# Editing a minibinder against an Aliamphritea ester cyclase

The target is an ester cyclase from Aliamphritea, possibly a single domain of it.

Target sequence: MFLTKQFNKSATLLTTTAAAMILSTNALALSVEEGGAIVKPFYDFLSNPTDTRQADKARQSFHSDWQSFYDNSGSKNLDQTIETLSGIGQLIPDLNWEIKDIKIAGDTVIVRGEATGTPAGDFFGVAHSGNSFKIMSIDMHTVEDGKVKTSYHIEDWATAMRQLSQAK

Starting binder: MTPSKRLALSIFMYIQEPDMKGEPTVTVRPADDPASDIYEIRWRDPDGRLRVARMQLPRRDDR

Computed backbone of the complex, before any changes:
């Protein structure tokens, strides 16, 4: 590897190495604890979706121009997302969204969740039966300056529909 | 479209994500529970078949 018969070459190498190391360490990878703390208020809101205080706390996790992508191209803004999820909470009053695992990829917090609930009435053609669902979700939240800037998410609503449709 | 109908449509799109041809329509009618309404969303799938989904929400002032 080295090196270096010259002290000037050694100094140059250290400068280059320091710059490279600074660039790689300045990628600012989140810890699980930091990422978890940033996103937790959103899952507290998802578990109390008609509580306006929880909604207000959840808003603090996000940039004002946050985009929540429900597929690779379509998104909702923060107000649209909070309103829609609060409405889902009226449809499913006992909605609970548990964090099962958190992984970090650079600035991205990856949450594997578990959603449970018992719809209070007709749910997309499935008559009210008292049946409950338990489904997996995956969310990817990219953080900028300590707040979530973008999220991509998927929930296994197809499995929820099957579970709700089963004979009781 | 009223804000309550837009909300119902937004919930429907969030959960069902159907392929549709043209614009959906949303109507609202009283549920059996007098504190609730039924929202009915009608759309055509890519084959042109009429589809219907229903959801029950607590009654809202602008229904």
């Amino acid at each position: 590897m080295f090196l270096t018969k010259q002290f000037n070459k050694s100094a140059t190498l250290l400068t280059t190495t320091a710059a490279a190391m600074i660039l790689s360490t300045n990628a600012l990878a989140l810890s699980v604890e930091e990422g978890g703390a940033i996103v937790k208020p959103f899952y507290d809101f998802l578990s109390n979706p008609t509580d306006t205080r929880q909604a207000d706390k959840a808003r603090q996790s996000f940039h004002s121009d946050w985009q929540s992508f429900y597929d690779n191209s379509g998104s909702k803004n923060l107000d649209q997302t909070i309103e829609t999820l609060s409405g889902i909470g009226q449809l499913i009053p006992d909605l609970n969204w548990e964090i099962k695992d958190i992984k970090i990829a650079g600035d991205t917090v990856i949450v594997r969740g578990e959603a449970t609930g018992t719809p209070a009435g007709d749910f997309f053609g499935v008559a009210h039966s008292g049946n409950s669902f338990k489904i997996m979700s995956i969310d990817m939240h990219t953080v900028e300056d300590g707040k979530v800037k973008t999220s991509y998410h998927i929930e296994d609503w197809a499995t929820a529909m099957r579970q709700l449709s089963q004979a009781k | 479209m009223t804000p309550s109908k837009r909300l119902a449509l937004s919930i429907f799109m969030y959960i069902q994500e159907p392929d549709m041809k043209g614009e959906p329509t949303v109507t609202v009618r009283p549920a059996d529970d007098p504190a609730s309404d039924i929202y009915e969303i009608r759309w055509r799938d890519p084959d042109g078949r009429l589809r219907v989904a229903r959801m029950q929400l607590p009654r809202r002032d602008d229904r």

Every structure and binding effect described here is computed rather than measured.

## Trial 1: S10T, R54T, Q56G, L57K

The variant ranks far worse than the starting design, which remains the baseline. In that design, S10 on the binder's first helix hydrogen-bonds to target T84. On its third strand, R54 forms a salt bridge with target D122, Q56 bonds to that residue's backbone, and L57 rests against target L91. The variant cannot be placed reliably, but losing the salt bridge and burying a lysine are plausible costs.

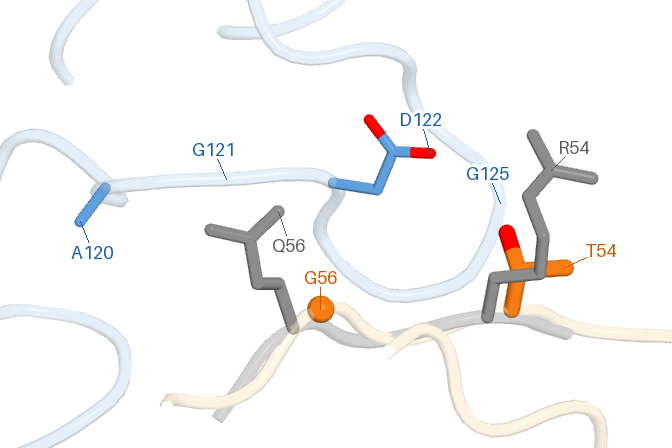
R54T and Q56G near target G121, D122 and G125, with old side chains gray, new ones orange and target residues blue. In every panel, a dashed line is a polar contact in that particular model; the description keeps to bonds found in a majority of the models.

## Trial 2: I11M, D19E, K21S, Q56R

Predicted affinity rises, and all four edits enter the baseline. On the helix, I11 touches only target G87 and I88, while the longer, flexible methionine also reaches T84, L91 and F124. That wider nonpolar contact is the likeliest benefit, though it is not tested alone. Binder positions 19 and 21 make no lasting contact, and R56 gives up the backbone bond to target D122, only grazing L91.

Elsewhere, binder Q16 gains a hydrogen bond to the backbone of target F124, while binder Y14 loses its bond to target E155.

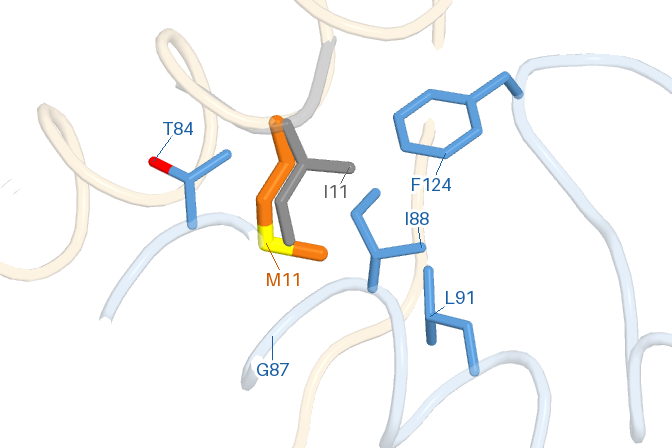
I11M among target T84, G87, I88, L91 and F124.

## Trial 3: M11I, Y14W, Q16M

This design is expected to be a weaker binder, so the baseline stays. All three edits lie on the helix. Y14 nestles among target L85, I88, H153, E155 and W157; tryptophan adds hydrogen bonds to H153 and E155 but loses W157. Isoleucine at 11 no longer reaches target T84, and M16 trades the bond to target F124 for nonpolar contact. The new bonds apparently fail to cover the losses.

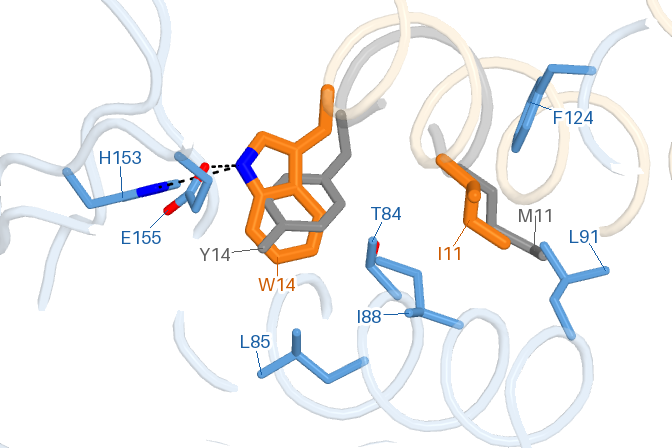
Y14W and M11I with target T84, L85, I88, H153 and E155.

## Trial 4: L7H, M11H, I15L, L57I

Predicted affinity falls sharply, and the edits are dropped. Binder L7 normally lies against target E83, M11 and I15 share target I88 and F124, and L57 meets target L91. No dependable complex emerges. A polar histidine at 11 probably suits this greasy surface poorly.

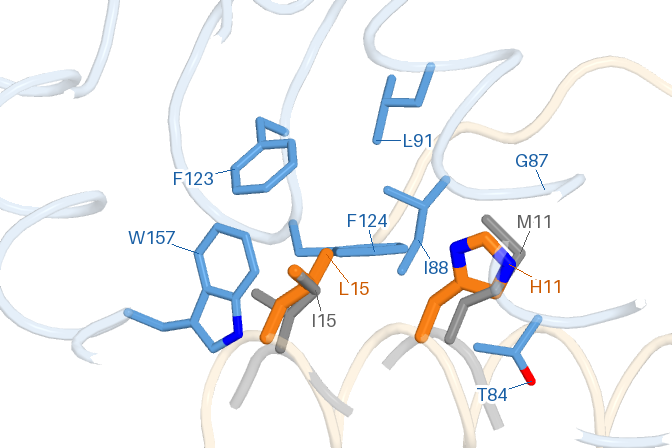
M11H and I15L near target I88, L91, F124 and W157.

## Trial 5: Y14F, Q16M, R60Q

The result ranks far below the baseline. Y14F removes the tyrosine's hydroxyl, Q16M removes the side-chain bond to target F124, and R60Q alters a loop residue that only brushes target E83. The binding mode becomes uncertain. M16 was compatible with docking in trial 3, which casts suspicion on F14.

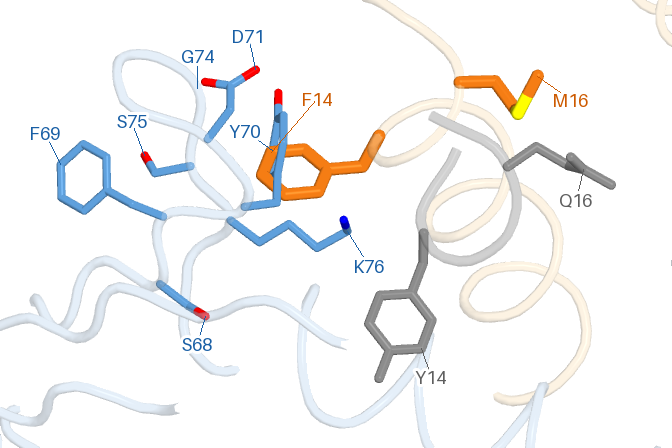
Y14F and Q16M, overlaid on the earlier pose, with target Y70, D71 and K76.

## Trial 6: L7I, F12R, Y14F, E17R

A much weaker binder is expected from these helix edits, and its position is unresolved. F12R replaces a ring lying against target F124 with a charge, probably a poor trade. Binder Y14 again loses its hydroxyl, while L7I and E17R alter contacts with target E83 and, marginally, Y70.

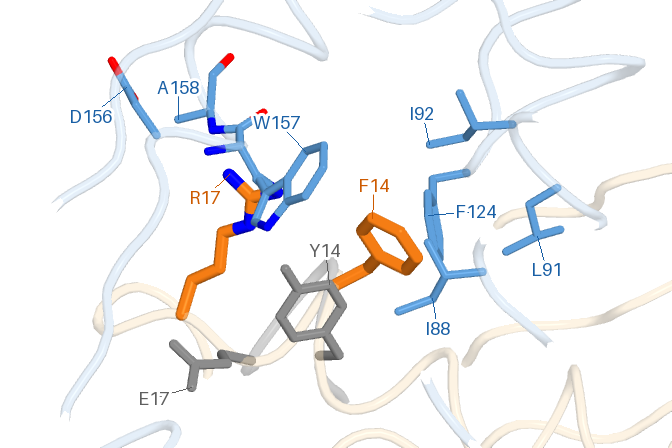
Y14F and E17R with target I88, L91, F124 and W157.

## Trial 7: S10K, M11F, F12W, Y14G

This set also ranks far worse, with no trustworthy placement. Glycine removes the ring beside target I88 and W157 and tends to destabilize helices. Lysine replaces the small serine bonded to target T84, and bulkier rings at binder positions 11 and 12 may crowd target F124.

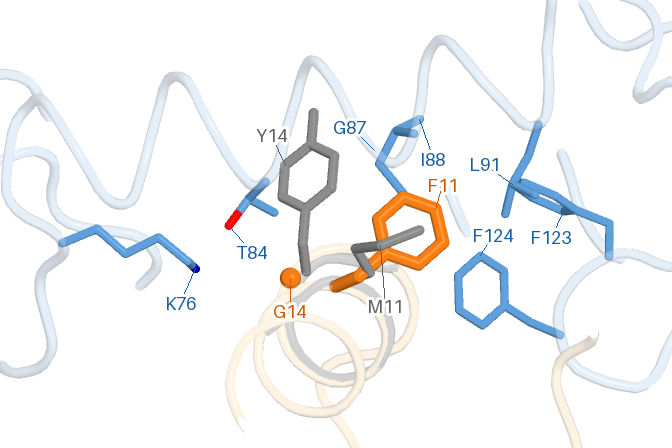
M11F and Y14G, overlaid on the earlier pose, near target T84, I88 and F124.

## Trial 8: Y14D, I15L, R54H, R56M

Predicted affinity drops steeply, and docking is inconclusive. The two strand arginines hardly engage the target, so the helix edits look more responsible. Aspartate would put a negative charge near target E155, and leucine reshapes the contact with target F123, F124 and W157.

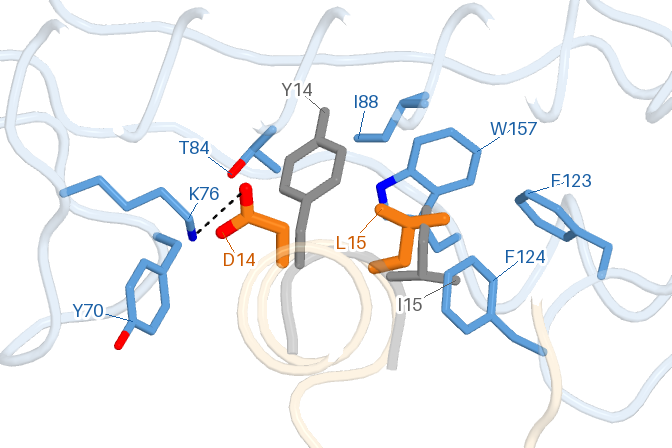
Y14D and I15L with target I88, F123, F124 and W157.

## Trial 9: L7K, Y14F, E17Y

Again the variant ranks far worse and has no well-defined complex. Binder L7 and E17 have limited contacts, with target E83 and Y70, so Y14F is the recurring suspect. The tyrosine has no steady hydrogen bond in the baseline, however, so the contacts do not explain why its hydroxyl would matter.

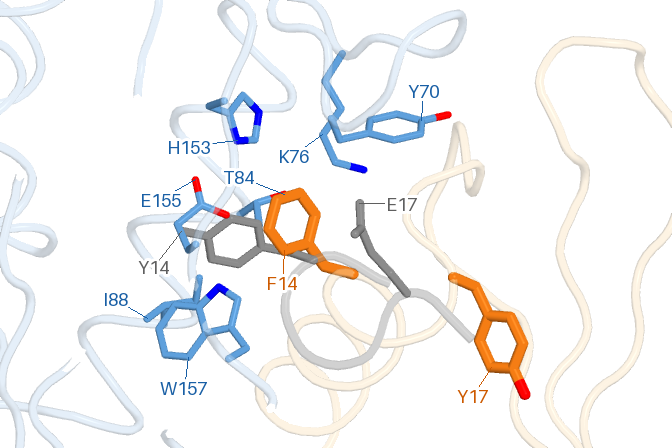
Y14F and E17Y near target Y70, H153, E155 and W157.

## Trial 10: Y14H, I15W, R56I, L57Y

The design is expected to bind far more weakly and cannot be positioned with confidence. Histidine offers target L85 and I88 less nonpolar surface, and tryptophan may overfill the space beside target F123 and W157. Both strand edits change residues next to target L91.

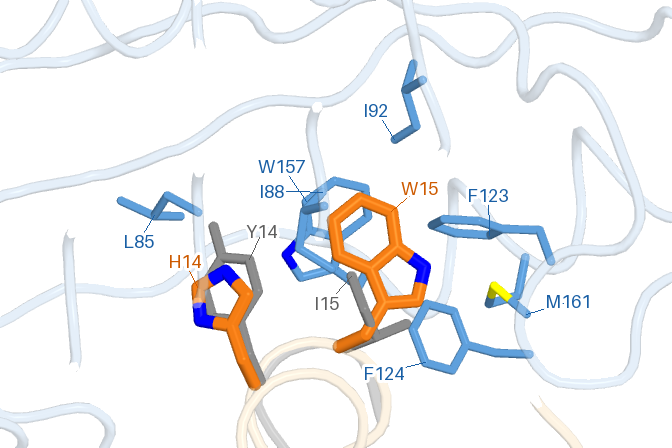
Y14H and I15W, overlaid on the earlier pose, among target L85, I88, F123 and W157.

## Trial 11: I15V, E17K, R54L

Predicted affinity falls, though the complex holds together. Valine, one carbon shorter, keeps target F123, F124 and W157 but loses I88, and binder M11 slips off target T84. K17 settles against target Y70, and L54 makes backbone bonds with target F124 and G125. Looser helix packing seems to outweigh those gains, and the baseline is kept.

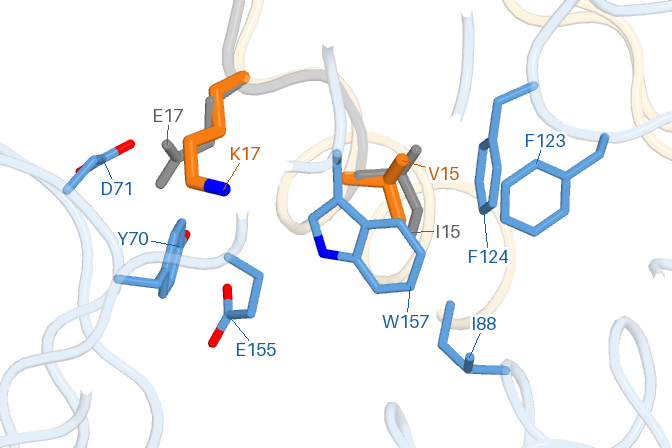
I15V and E17K with target Y70, I88, F123, F124 and W157.

## Trial 12: M11I, Y14F, I15L

These conservative swaps rank far worse and leave the binding mode undetermined. All three helix positions touch target I88 in the baseline. Since each stays hydrophobic, the result suggests that this patch needs particular shapes, or the tyrosine's polar tip, as well as greasiness.

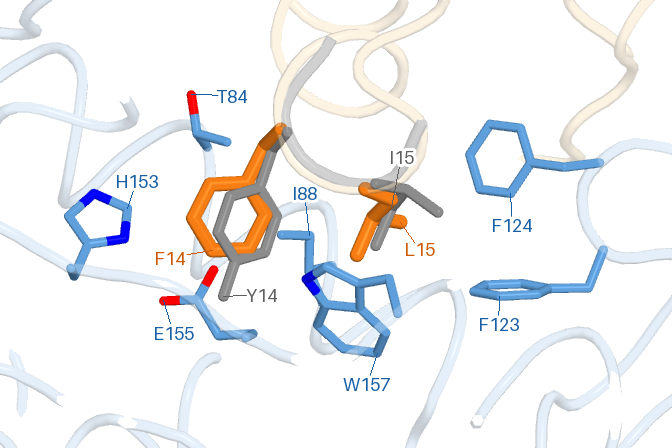
Y14F and I15L near target I88, F123, H153 and W157.

## Trial 13: M11F, Y14L, E17D, R56P

Predicted affinity falls a long way, with no reliable geometry to inspect. Leucine removes the ring near target H153 and W157, and phenylalanine is less adaptable than methionine beside target G87. D17 shortens a marginal contact with target Y70, while proline may distort the binder's strand.

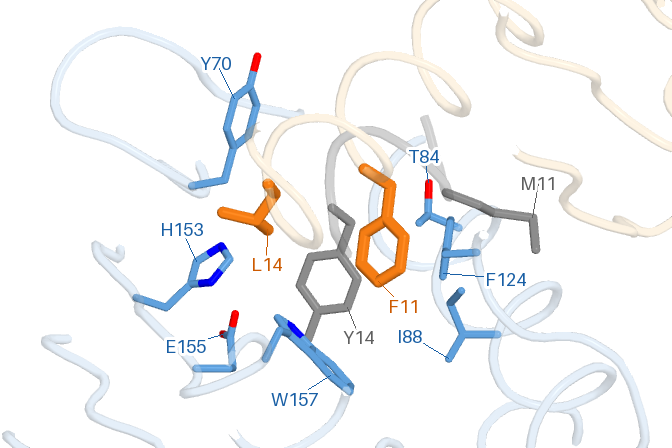
Y14L and M11F with target T84, I88, H153 and W157.

## Trial 14: M13R, Y14W, Q16F, A31S

The variant ranks worse, so the baseline stands. W14 keeps the tyrosine's neighbors, adds target W97 and hydrogen-bonds to E155. F16 gives up the backbone bond but touches target F124 and M161. R13 skims target Y70, and loop residue S31 makes no steady contact. Binder M11 loses target T84, but the contacts, richer overall, do not clearly explain the decline.

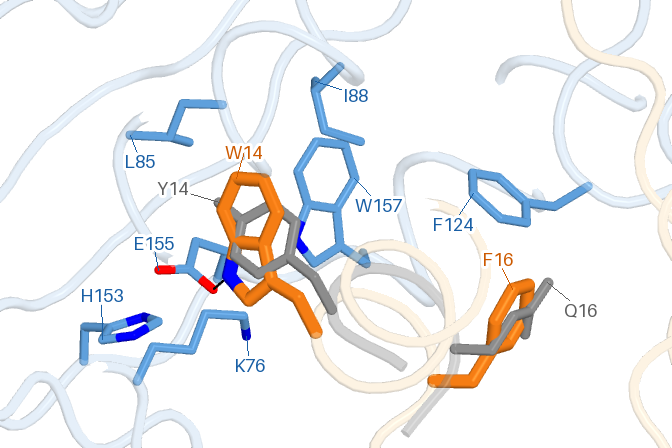
Y14W and Q16F near target L85, F124, E155 and W157.

## Trial 15: Q16M, M20V, L57R

This design is expected to be a much stronger binder, and it becomes the baseline. On the helix, M16 exchanges the hydrogen bond for contact with target F124 and M161, both good partners for a flexible nonpolar chain. On the strand, R57 leaves target L91 and hydrogen-bonds to Q90. Loop position 20 has no lasting contact before or after.

Binder I15 now also reaches target M161, and binder E17 rests on target Y70, although close to the like-charged D71. The credit belongs to the set: Q16M also appears in two poorer variants, both of which changed Y14.

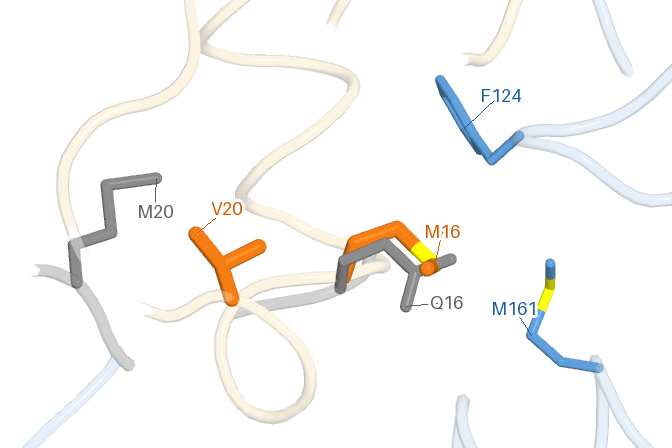
Q16M and M20V, shown with target F124 and M161.

## Trial 16: M11F, E17P, R57K

Against the new baseline, this ranks far worse and yields no credible complex. Proline may disrupt the helix beside target Y70, phenylalanine may fit badly against target G87 and I88, and the shorter lysine may miss target Q90.

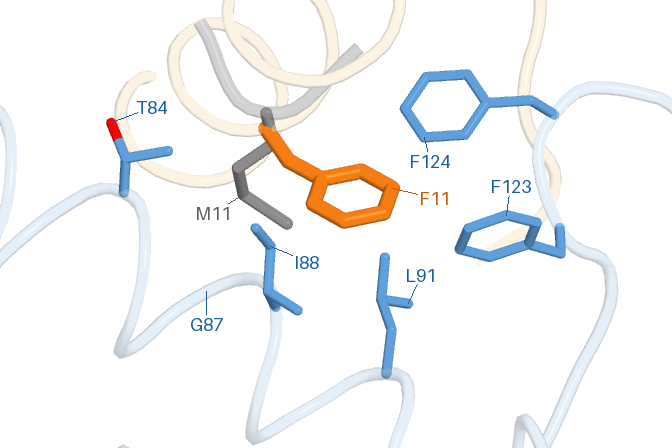
M11F among target T84, G87, I88 and L91.

## Trial 17: F12M, E17D, R56L

Predicted affinity is far lower, and the placement is uncertain. Methionine removes the aromatic contact with target F124. Aspartate keeps the negative charge near target D71 while offering Y70 less surface. Binder R56 only grazes target L91, so the helix edits seem the likelier causes.

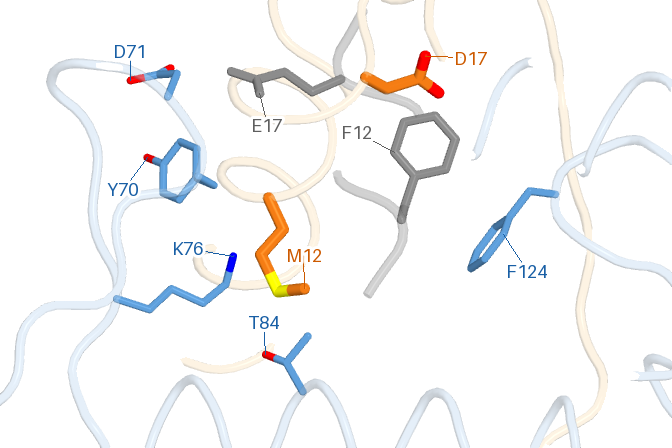
E17D and F12M, overlaid on the earlier pose, with target Y70, D71 and F124.

## Trial 18: F12A, M16L, E17W, M55R

A far weaker binder is expected, with no settled orientation. Binder F12 and M16 on the helix and M55 on the strand all touch target F124. Shrinking one, branching another and charging the third probably dismantles that cluster. W17 also adds bulk beside target Y70.

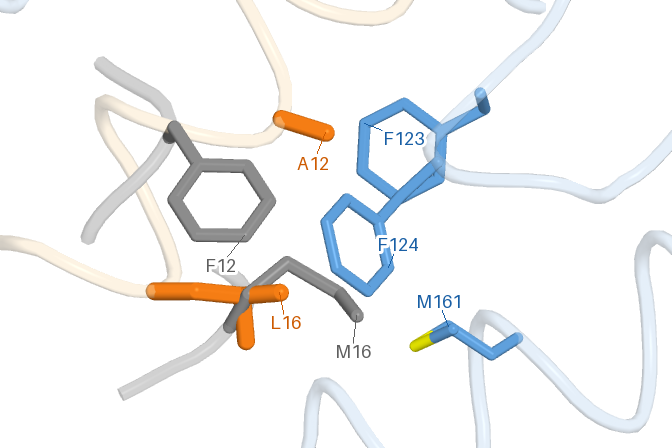
M16L and F12A near target F123, F124 and M161.

## Trial 19: F12L, M16A, A53K, R57K

The variant ranks far worse, cannot be docked convincingly and is discarded. Smaller side chains at binder positions 12 and 16 would cover less of target F124 and M161. On the strand, K53 puts a long, charged chain where alanine meets F124, and K57 risks the bond to target Q90.

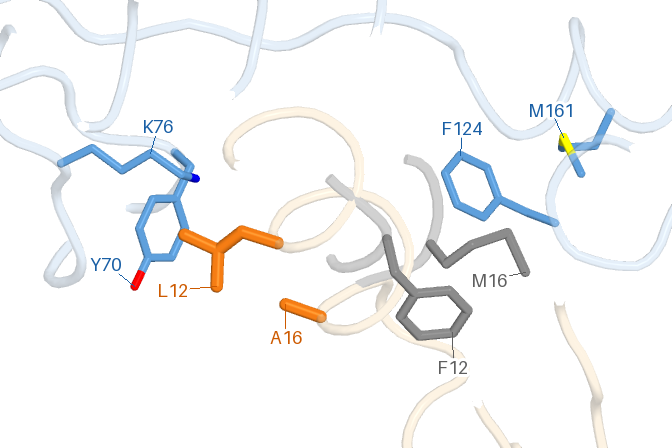
M16A and F12L, overlaid on the earlier pose, with target F124 and M161.

## What the target wants from a binder

The best design comes from trial 15 and carries I11M, Q16M, D19E, M20V, K21S, Q56R and L57R. It ranks far better than the start, and its predicted interface is confident.

Final binder: MTPSKRLALSMFMYIMEPEVSGEPTVTVRPADDPASDIYEIRWRDPDGRLRVARMRRPRRDDR

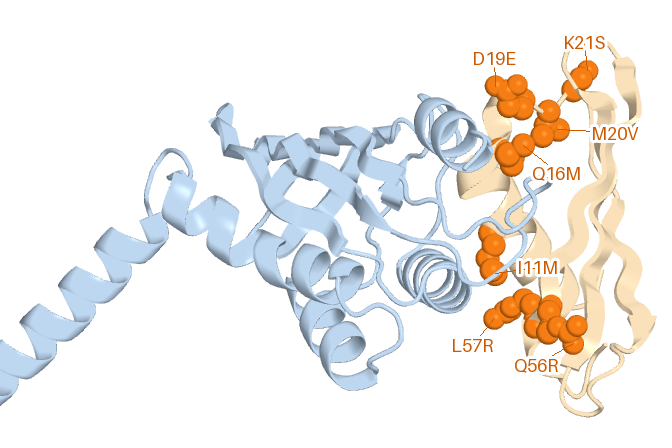
The final complex, with the target pale blue, the binder pale orange and side chains that differ from the start as orange spheres.

The predictions favor a mostly nonpolar helix face, although edits always came in groups, so individual preferences are inferences. Binder M11 suits target T84, G87, I88 and L91, and I15 spans target I88, F123, F124, W157 and M161. Position 14 favors tyrosine against target L85, I88, E155 and W157. Every variant replacing it ranks worse, and only those with tryptophan retain a well-defined complex.

Target F124 favors a nonpolar surround, supplied by binder F12, I15, M16, A53 and M55. Polar contacts come from a small S10 bonding to target T84 and a long R57 reaching target Q90. Binder L7 and E17 add contacts with target E83 and Y70.

The predictions argue against charges around target F124, rings at binder position 11, shrinking F12, and even conservative swaps of Y14 or I15. Extra hydrogen bonds do not rescue the variants in which the helix loses some of its close fit.